# Designing a minibinder against a DUF2441 domain-containing protein

Our target is a DUF2441 domain-containing protein from Enterobacteriaceae.

Target sequence: MTTYFRVDRINAYSEGDTITLTSPEDIPSDFIQVLNMLAPGGLSPHGLVYCTNPSALAADKSVAIDLSLELFRRSFFASKPSRYQSVFAWDNLEDAQAFREKLLPEFPNCVINEVSTASDNIHRGDMSILANNTTNLVYTDILRLYWSSSTFRDDPLWEYVLPLPVTVGRRVS

Starting binder sequence: SIIDEMREFRRMLKEGEFDPDEAVLELLKLLRKFMQEDDMDDGDAAELFYIVQSIFIEIFKNK

Backbone model:
Amino acid sequence: MTTYFRVDRINAYSEGDTITLTSPEDIPSDFIQVLNMLAPGGLSPHGLVYCTNPSALAADKSVAIDLSLELFRRSFFASKPSRYQSVFAWDNLEDAQAFREKLLPEFPNCVINEVSTASDNIHRGDMSILANNTTNLVYTDILRLYWSSSTFRDDPLWEYVLPLPVTVGRRVS
Amino acid sequence: SIIDEMREFRRMLKEGEFDPDEAVLELLKLLRKFMQEDDMDDGDAAELFYIVQSIFIEIFKNK
């Protein structure tokens, strides 16, 4: 097992917990078809937020970024883990702490836990290139760079996409 | 509006006017355009969400 550092925005997990895929309940039949296509084994907490709330697009345009990433992954990088079935983490505490500091104003209860995975299908993507941006690159080039573990930046922000299940370890911040 | 453009794309897609790879690229273009526009109200956002899901189903239903 490899250990990573995950920023838990709402302090939802404790040491010893396992984060697992879940299926939402009481879903309309036409929406079930979408879920069966996106996430046949269930959704991560991220996937639940982004896929089951019709108003999410109004609240956060990052929902469209995540869907764009999934469309591109499904078409051109199908062996990579889906963000809708994964959690996100850092390979070092310093990066996790920097990320947590940016989130504290909005998420004052966010903490950092060690997390571990038995999976060897981990993706590393530069999240700094995903923002609605000022670059001259065609957007599909940005999506390709993310799924290729590549970047055009000198100072990438490497996030690790960890497919579930993931074990939550000790709190470290 | 981006909603009108998505509805027209959905119509064209259901009429077979795109192969699957072309359809993915078109949806990605429209999602990018959405990300660059001003905020929309919750009702419009919910409608857009359902239109995009319908497009997603149409693109991938035979894959």

Every structure and every change in binding here comes from a model's prediction of the interface, with nothing measured experimentally.

## Around target residues L57 and K61

We begin with the binder mutant D38N+D39E+A45V. D38 and D39 sit in a loop and only graze the target's K61, while A45, on helix 3, rests against the target's L57 and A58.

The calculation strongly disfavors this mutant, and can no longer place it on the target with confidence. Valine is bulkier than alanine and less suited to a helix, which may matter, but we cannot separate its effect from the loop changes. We keep the starting design.

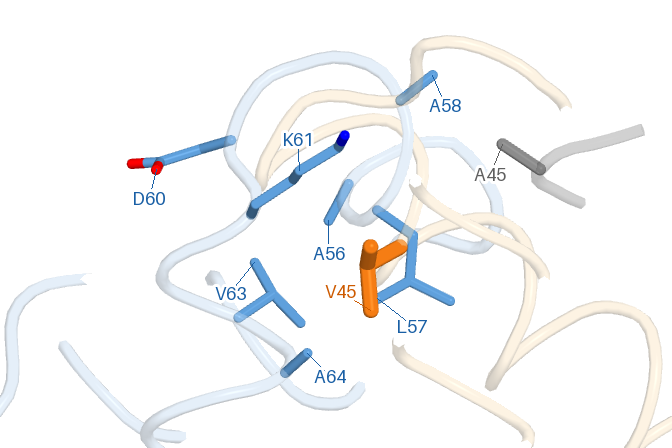
A45V, laid onto the earlier design's pose, with the old side chain gray, the new one orange and target residues, including L57, A58 and K61, blue. Here and below, any dashes link polar atoms that lie close in one sampled model; only those that persist from model to model count as bonds in the text.

Next comes F34L, on the binder's helix 2. The phenylalanine lies against the target's L57, K61 and A64.

Predicted affinity is higher, and we carry F34L forward. Of those partners, leucine keeps only L57. Elsewhere, binder M40 reaches target A58 and binder V52 reaches target L57, although a backbone hydrogen bond from binder E37 to target K61 disappears, along with some packing. A smaller hydrophobic side chain may let its neighbors settle more comfortably.

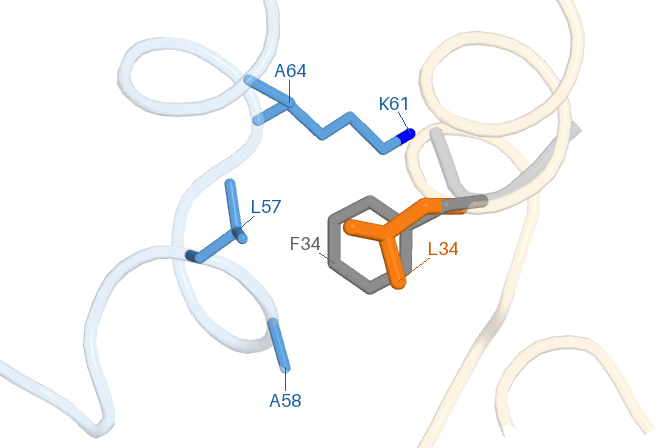
F34L beside target residues L57, A58, K61 and A64.

## Along the target helix bearing L67 and L71

Now consider F60Y, which adds a hydroxyl to a helix 3 ring that contacts the target's L71 and R74.

Computed binding goes down. Tyrosine still meets L71 but loses R74, perhaps because the ring shifts to accommodate its polar tip. Phenylalanine stays.

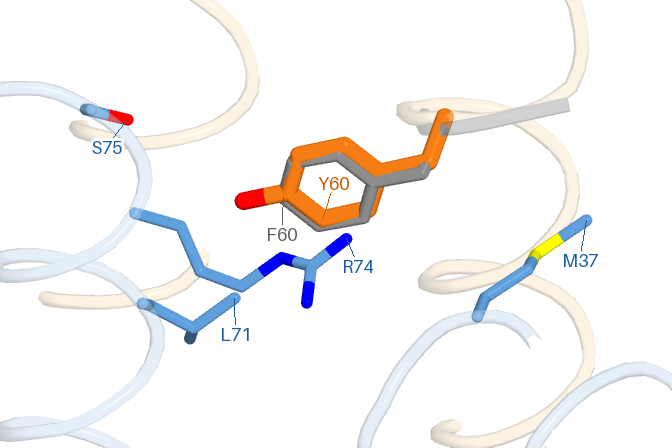
F60Y with target residues M37, L71, R74 and S75.

In L31I+L34I+I57V, every side chain remains hydrophobic. Beforehand, the binder's L31 touches target L67, its L34 touches target L57, and its I57 touches target Q33 and V34.

The combination is predicted to be deleterious, so we leave it behind. I31 adds target A64, I34 scarcely reaches target L57, and V57 trades target Q33 for M37. Isoleucine branches closer to the backbone than leucine and may fit helix 2 less well, though any of the three mutations could be responsible.

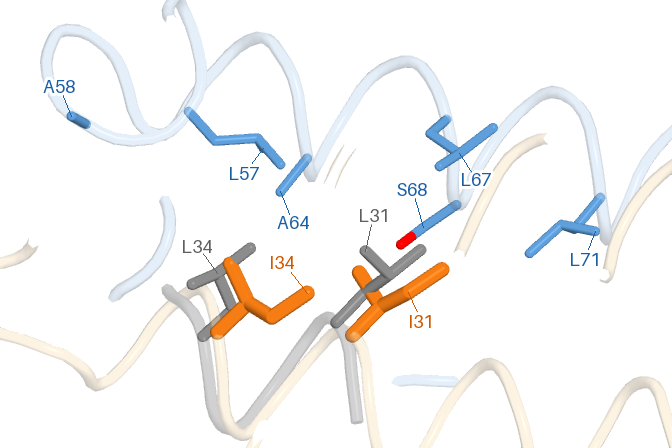
L31I+L34I near target residues L57, A64 and L67.

Our next mutant is L28D+M35Q+Q53L. On helix 2, L28 nestles among the target's S68, L71 and L143, and M35 among its A64, I65 and Y139. On helix 3, Q53 meets the target's F31 and V34.

Predicted affinity is far lower, and we drop the set. No reliable complex emerges, so we have no new contacts to read. Burying a charged aspartate beside leucines is a plausible cost, as is making position 35 polar, but neither is tested alone.

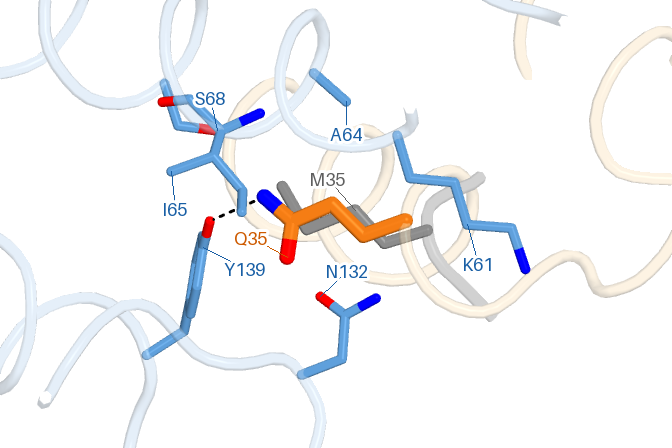
M35Q among target residues K61, A64, I65 and Y139.

With L34S, we put a small polar side chain in place of the binder leucine that leans on target L57.

Computed binding falls sharply. Serine finds no lasting partner on the target, and new contacts farther along helix 2, with target F72, F76 and T140, do not compensate. Position 34 seems to need some hydrophobic bulk, with leucine fitting better than phenylalanine. We keep L34.

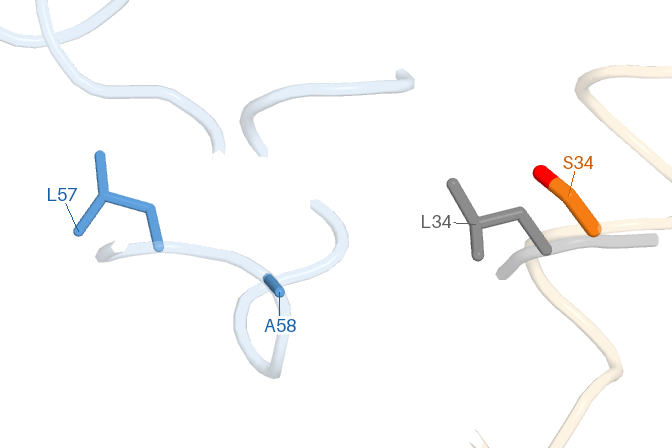
L34S with target residues L57 and A58.

What about L27V? This helix 2 leucine sits against the target's L71.

The mutation is predicted to be harmful and is not kept. Valine only brushes L71, and other contacts shift, with binder M40 and V52 losing target A58 and L57. The shorter side chain probably lacks the reach this position needs.

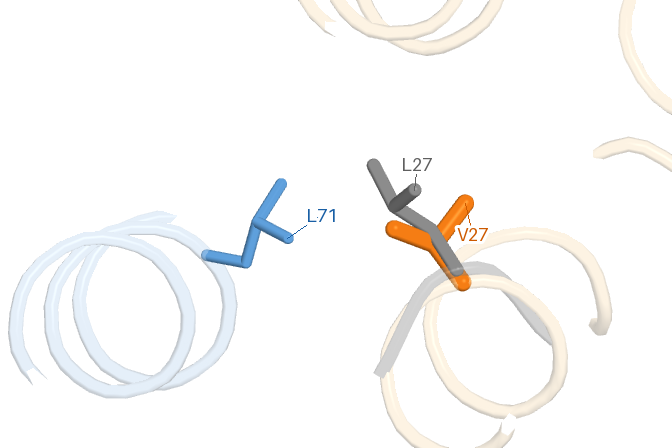
L27V beside target residue L71.

## Helix 2 and the surface around target Y139

We turn to R32P. The binder's arginine lies along target Y139 and donates a hydrogen bond to the backbone of target N132.

This mutant is heavily disfavored by the calculation, so arginine stays. Proline keeps the Y139 contact, but the hydrogen bond goes, and binder L31 and L34 lose target L67 and L57. Proline lacks the backbone NH that a helix relies on, so distortion of helix 2 is a likely cause.

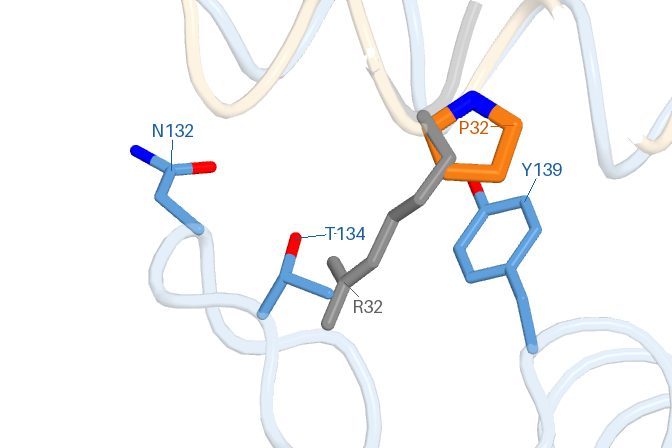
R32P near target residues N132, T134 and Y139.

Next door, L31K swaps the binder leucine that contacts target L67 for a lysine.

Predicted affinity drops steeply, and we discard the mutation. The model gives no trustworthy arrangement of the two proteins. We can only infer that a charge is costly against this hydrophobic surface, where it would have to give up its surrounding water.

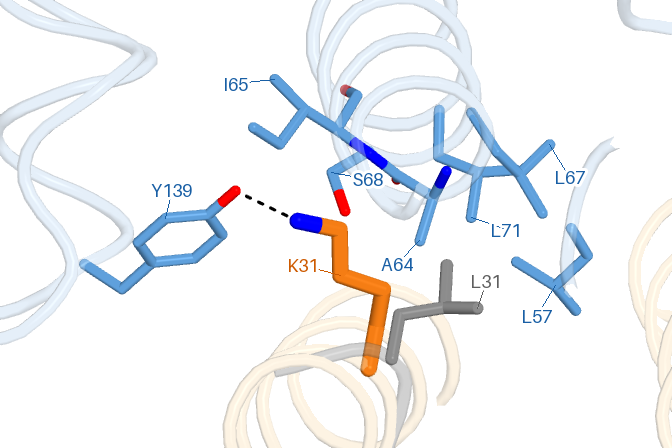
L31K with target residues A64, L67, S68 and L71.

Now take L28I, which changes the branching of the binder side chain facing target S68, L71 and L143.

This is predicted to be beneficial, and it joins F34L in the best design so far. Isoleucine keeps those partners and adds target F72 and Y139. Binder D21 and L25 also reach target F76, and L25 meets F72, although binder R32 loses its hydrogen bond to target N132. The new shape appears to fill this hydrophobic patch more fully.

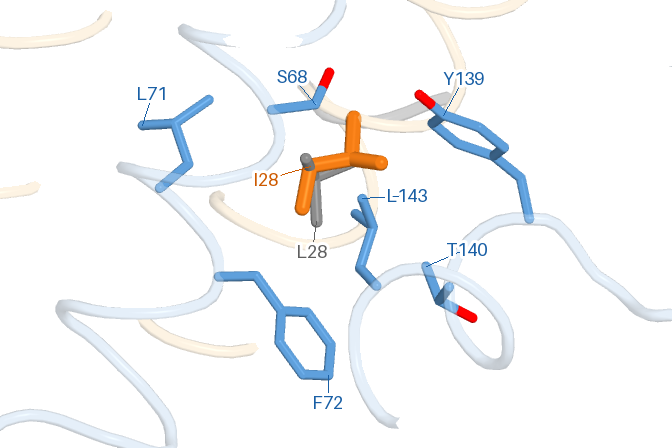
L28I among target residues S68, L71, F72, Y139 and L143.

On that background we try R32N, shortening a binder side chain that still rests on target Y139.

The change is predicted to be neutral, and we retain arginine. Asparagine also touches Y139, while binder M35 picks up target K61. Arginine's length and charge seem dispensable, which supports a backbone explanation for the proline result.

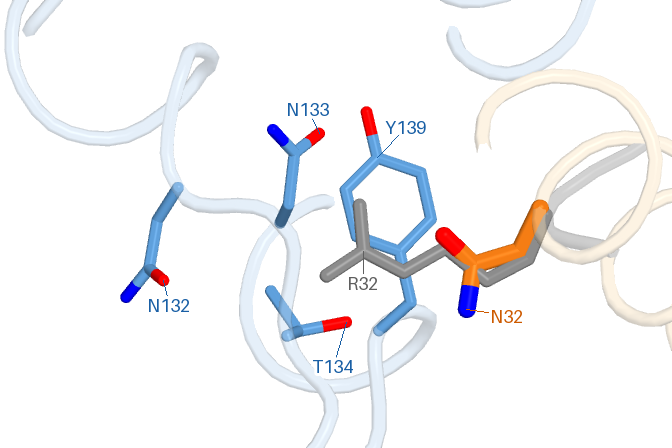
R32N beside target residues N132, N133 and Y139.

## Helix 3 and the surface around target F31, V34 and P54

A45G+F56L+I57V makes three helix 3 side chains smaller. A45 now only skims the target's P54 and A58. F56 spans the target's V34, M37, L38, L71 and R74, and I57 meets its Q33, V34 and M37.

Computed binding declines, and none of these is kept. G45 remains marginal, L56 contacts only target F31, and V57 sits against target D30 and V34. Losing the ring's broad coverage may hurt, and glycine may loosen the helix. I57V has now appeared in two disfavored mutants, but never alone.

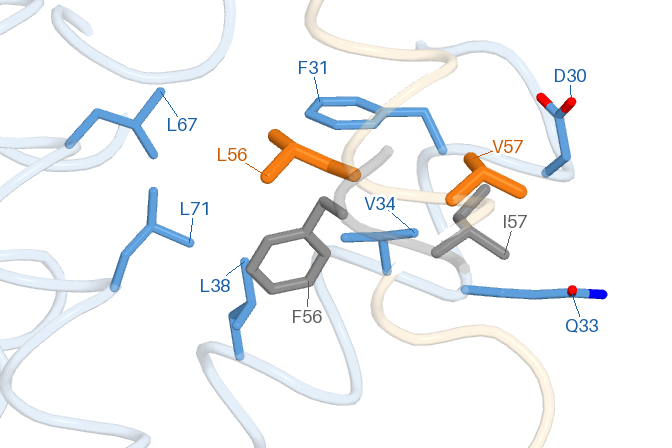
F56L+I57V with target residues D30, F31, V34 and L71.

R32Q+A45N+F56I revisits two of those binder positions, the peripheral A45 and the widely engaged F56, together with R32 on target Y139.

Predicted affinity is about the same, so the best design so far stands. Q32 keeps target Y139, N45 meets target S55, and I56 contacts target L67 and L71. An aromatic ring at position 56 therefore looks optional in this combination, possibly because isoleucine still reaches the target's leucines.

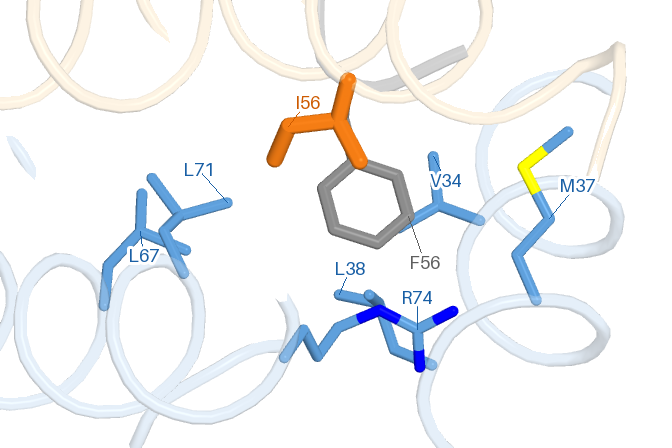
F56I near target residues M37, L38, L67 and L71.

Then we have F49H+Q53F+I57Y, along one face of helix 3. The binder's F49 touches target N53 and P54, its Q53 touches target F31 and V34, and its I57 touches target Q33, V34 and M37.

The calculation favors this mutant, and we carry all three mutations forward. H49 keeps only P54. F53 holds glutamine's partners and adds target C51 and L67, while Y57 holds isoleucine's and forms a hydrogen bond to target Q33. Binder Y50 also gains target P28 and F31. Larger rings plausibly cover this mostly hydrophobic surface better, but we cannot credit any single mutation.

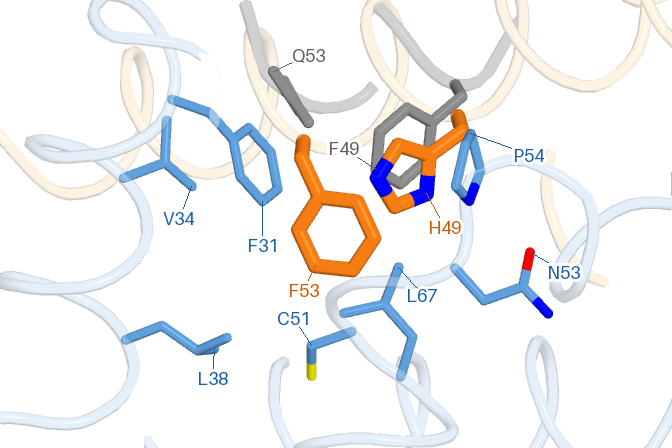
F49H+Q53F with target residues F31, V34, C51, P54 and L67.

A46E introduces a charge on helix 3, where alanine makes only glancing contact with target P54.

It is predicted to be harmless, without a gain, and alanine stays. Glutamate lies against P54, and binder D21 forms a distant hydrogen bond to target S75. The charge can probably remain in water at this edge, though the contacts do not explain why the additions bring no benefit.

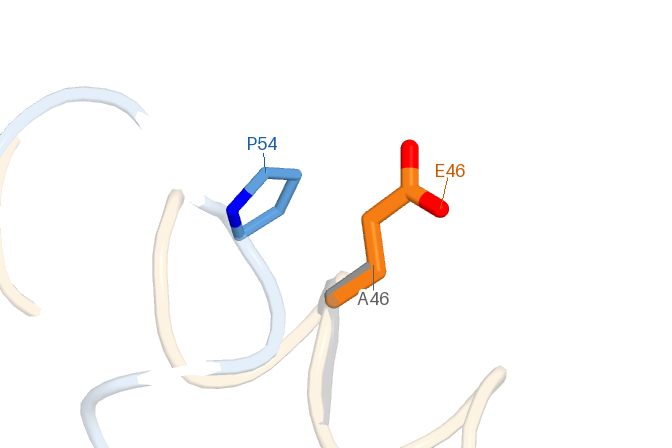
A46E beside target residue P54.

## Beside the target loop bearing N133

We return to R32N on the updated binder, where arginine contacts target Y139 and now also hydrogen-bonds to target N133.

Computed binding is essentially unchanged, and we keep R32. This time asparagine has no persistent contact with the target, which suggests that arginine's interactions, including the hydrogen bond, contribute little.

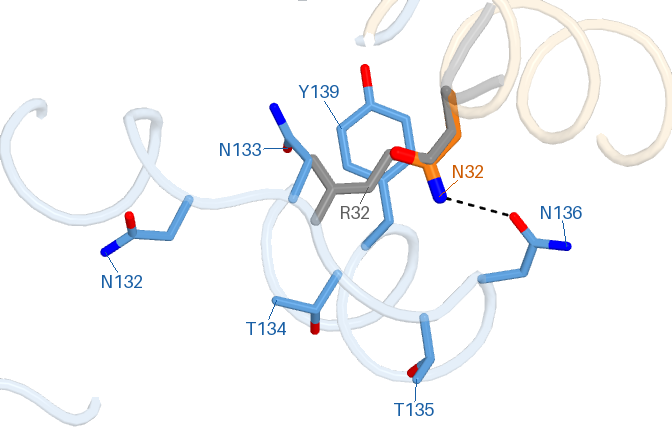
R32N near target residues N132, N133, N136 and Y139.

## The interface as a whole

The best design overall carries L28I+F34L+F49H+Q53F+I57Y. The calculation strongly favors it over the start, and its interface is predicted with confidence.

Final binder sequence: SIIDEMREFRRMLKEGEFDPDEAVLELIKLLRKLMQEDDMDDGDAAELHYIVFSIFYEIFKNK

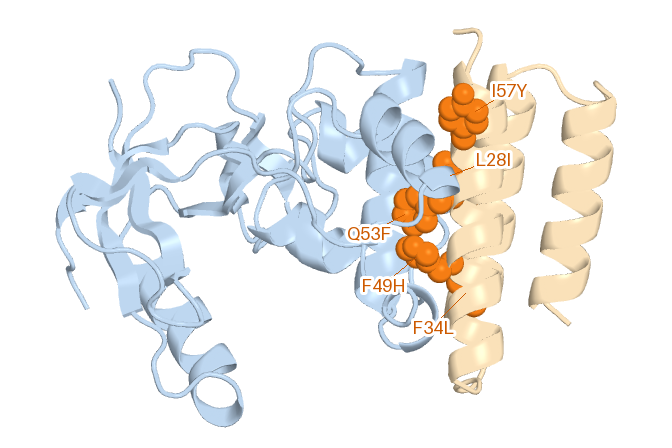
The whole final complex, with the target pale blue, the binder pale orange and the side chains that differ from the start as orange spheres.

So what does this target want? The predictions favor two binder helices presenting a broad hydrophobic face. On helix 2, that means leucines at 27 and 31 against target L71 and L67, isoleucine at 28 reaching target F72 and Y139, and leucine at 34 against target L57. Binder M35 sits by target A64, I65 and Y139, though it is never varied alone.

On helix 3, they favor phenylalanine at 53 and tyrosine at 57, taken together with histidine at 49, covering the target's F31, V34, M37 and P54. Position 56 appears to need a hydrophobic side chain that reaches target L71, and position 60 prefers phenylalanine to tyrosine. Binder positions 32 and 46 tolerate polar replacements.

The predictions argue against a charge at binder position 31, a small polar residue at 34, a shorter side chain at 27 and proline within helix 2. Keep that face hydrophobic, then tune the size and branching of each side chain to the surface it meets.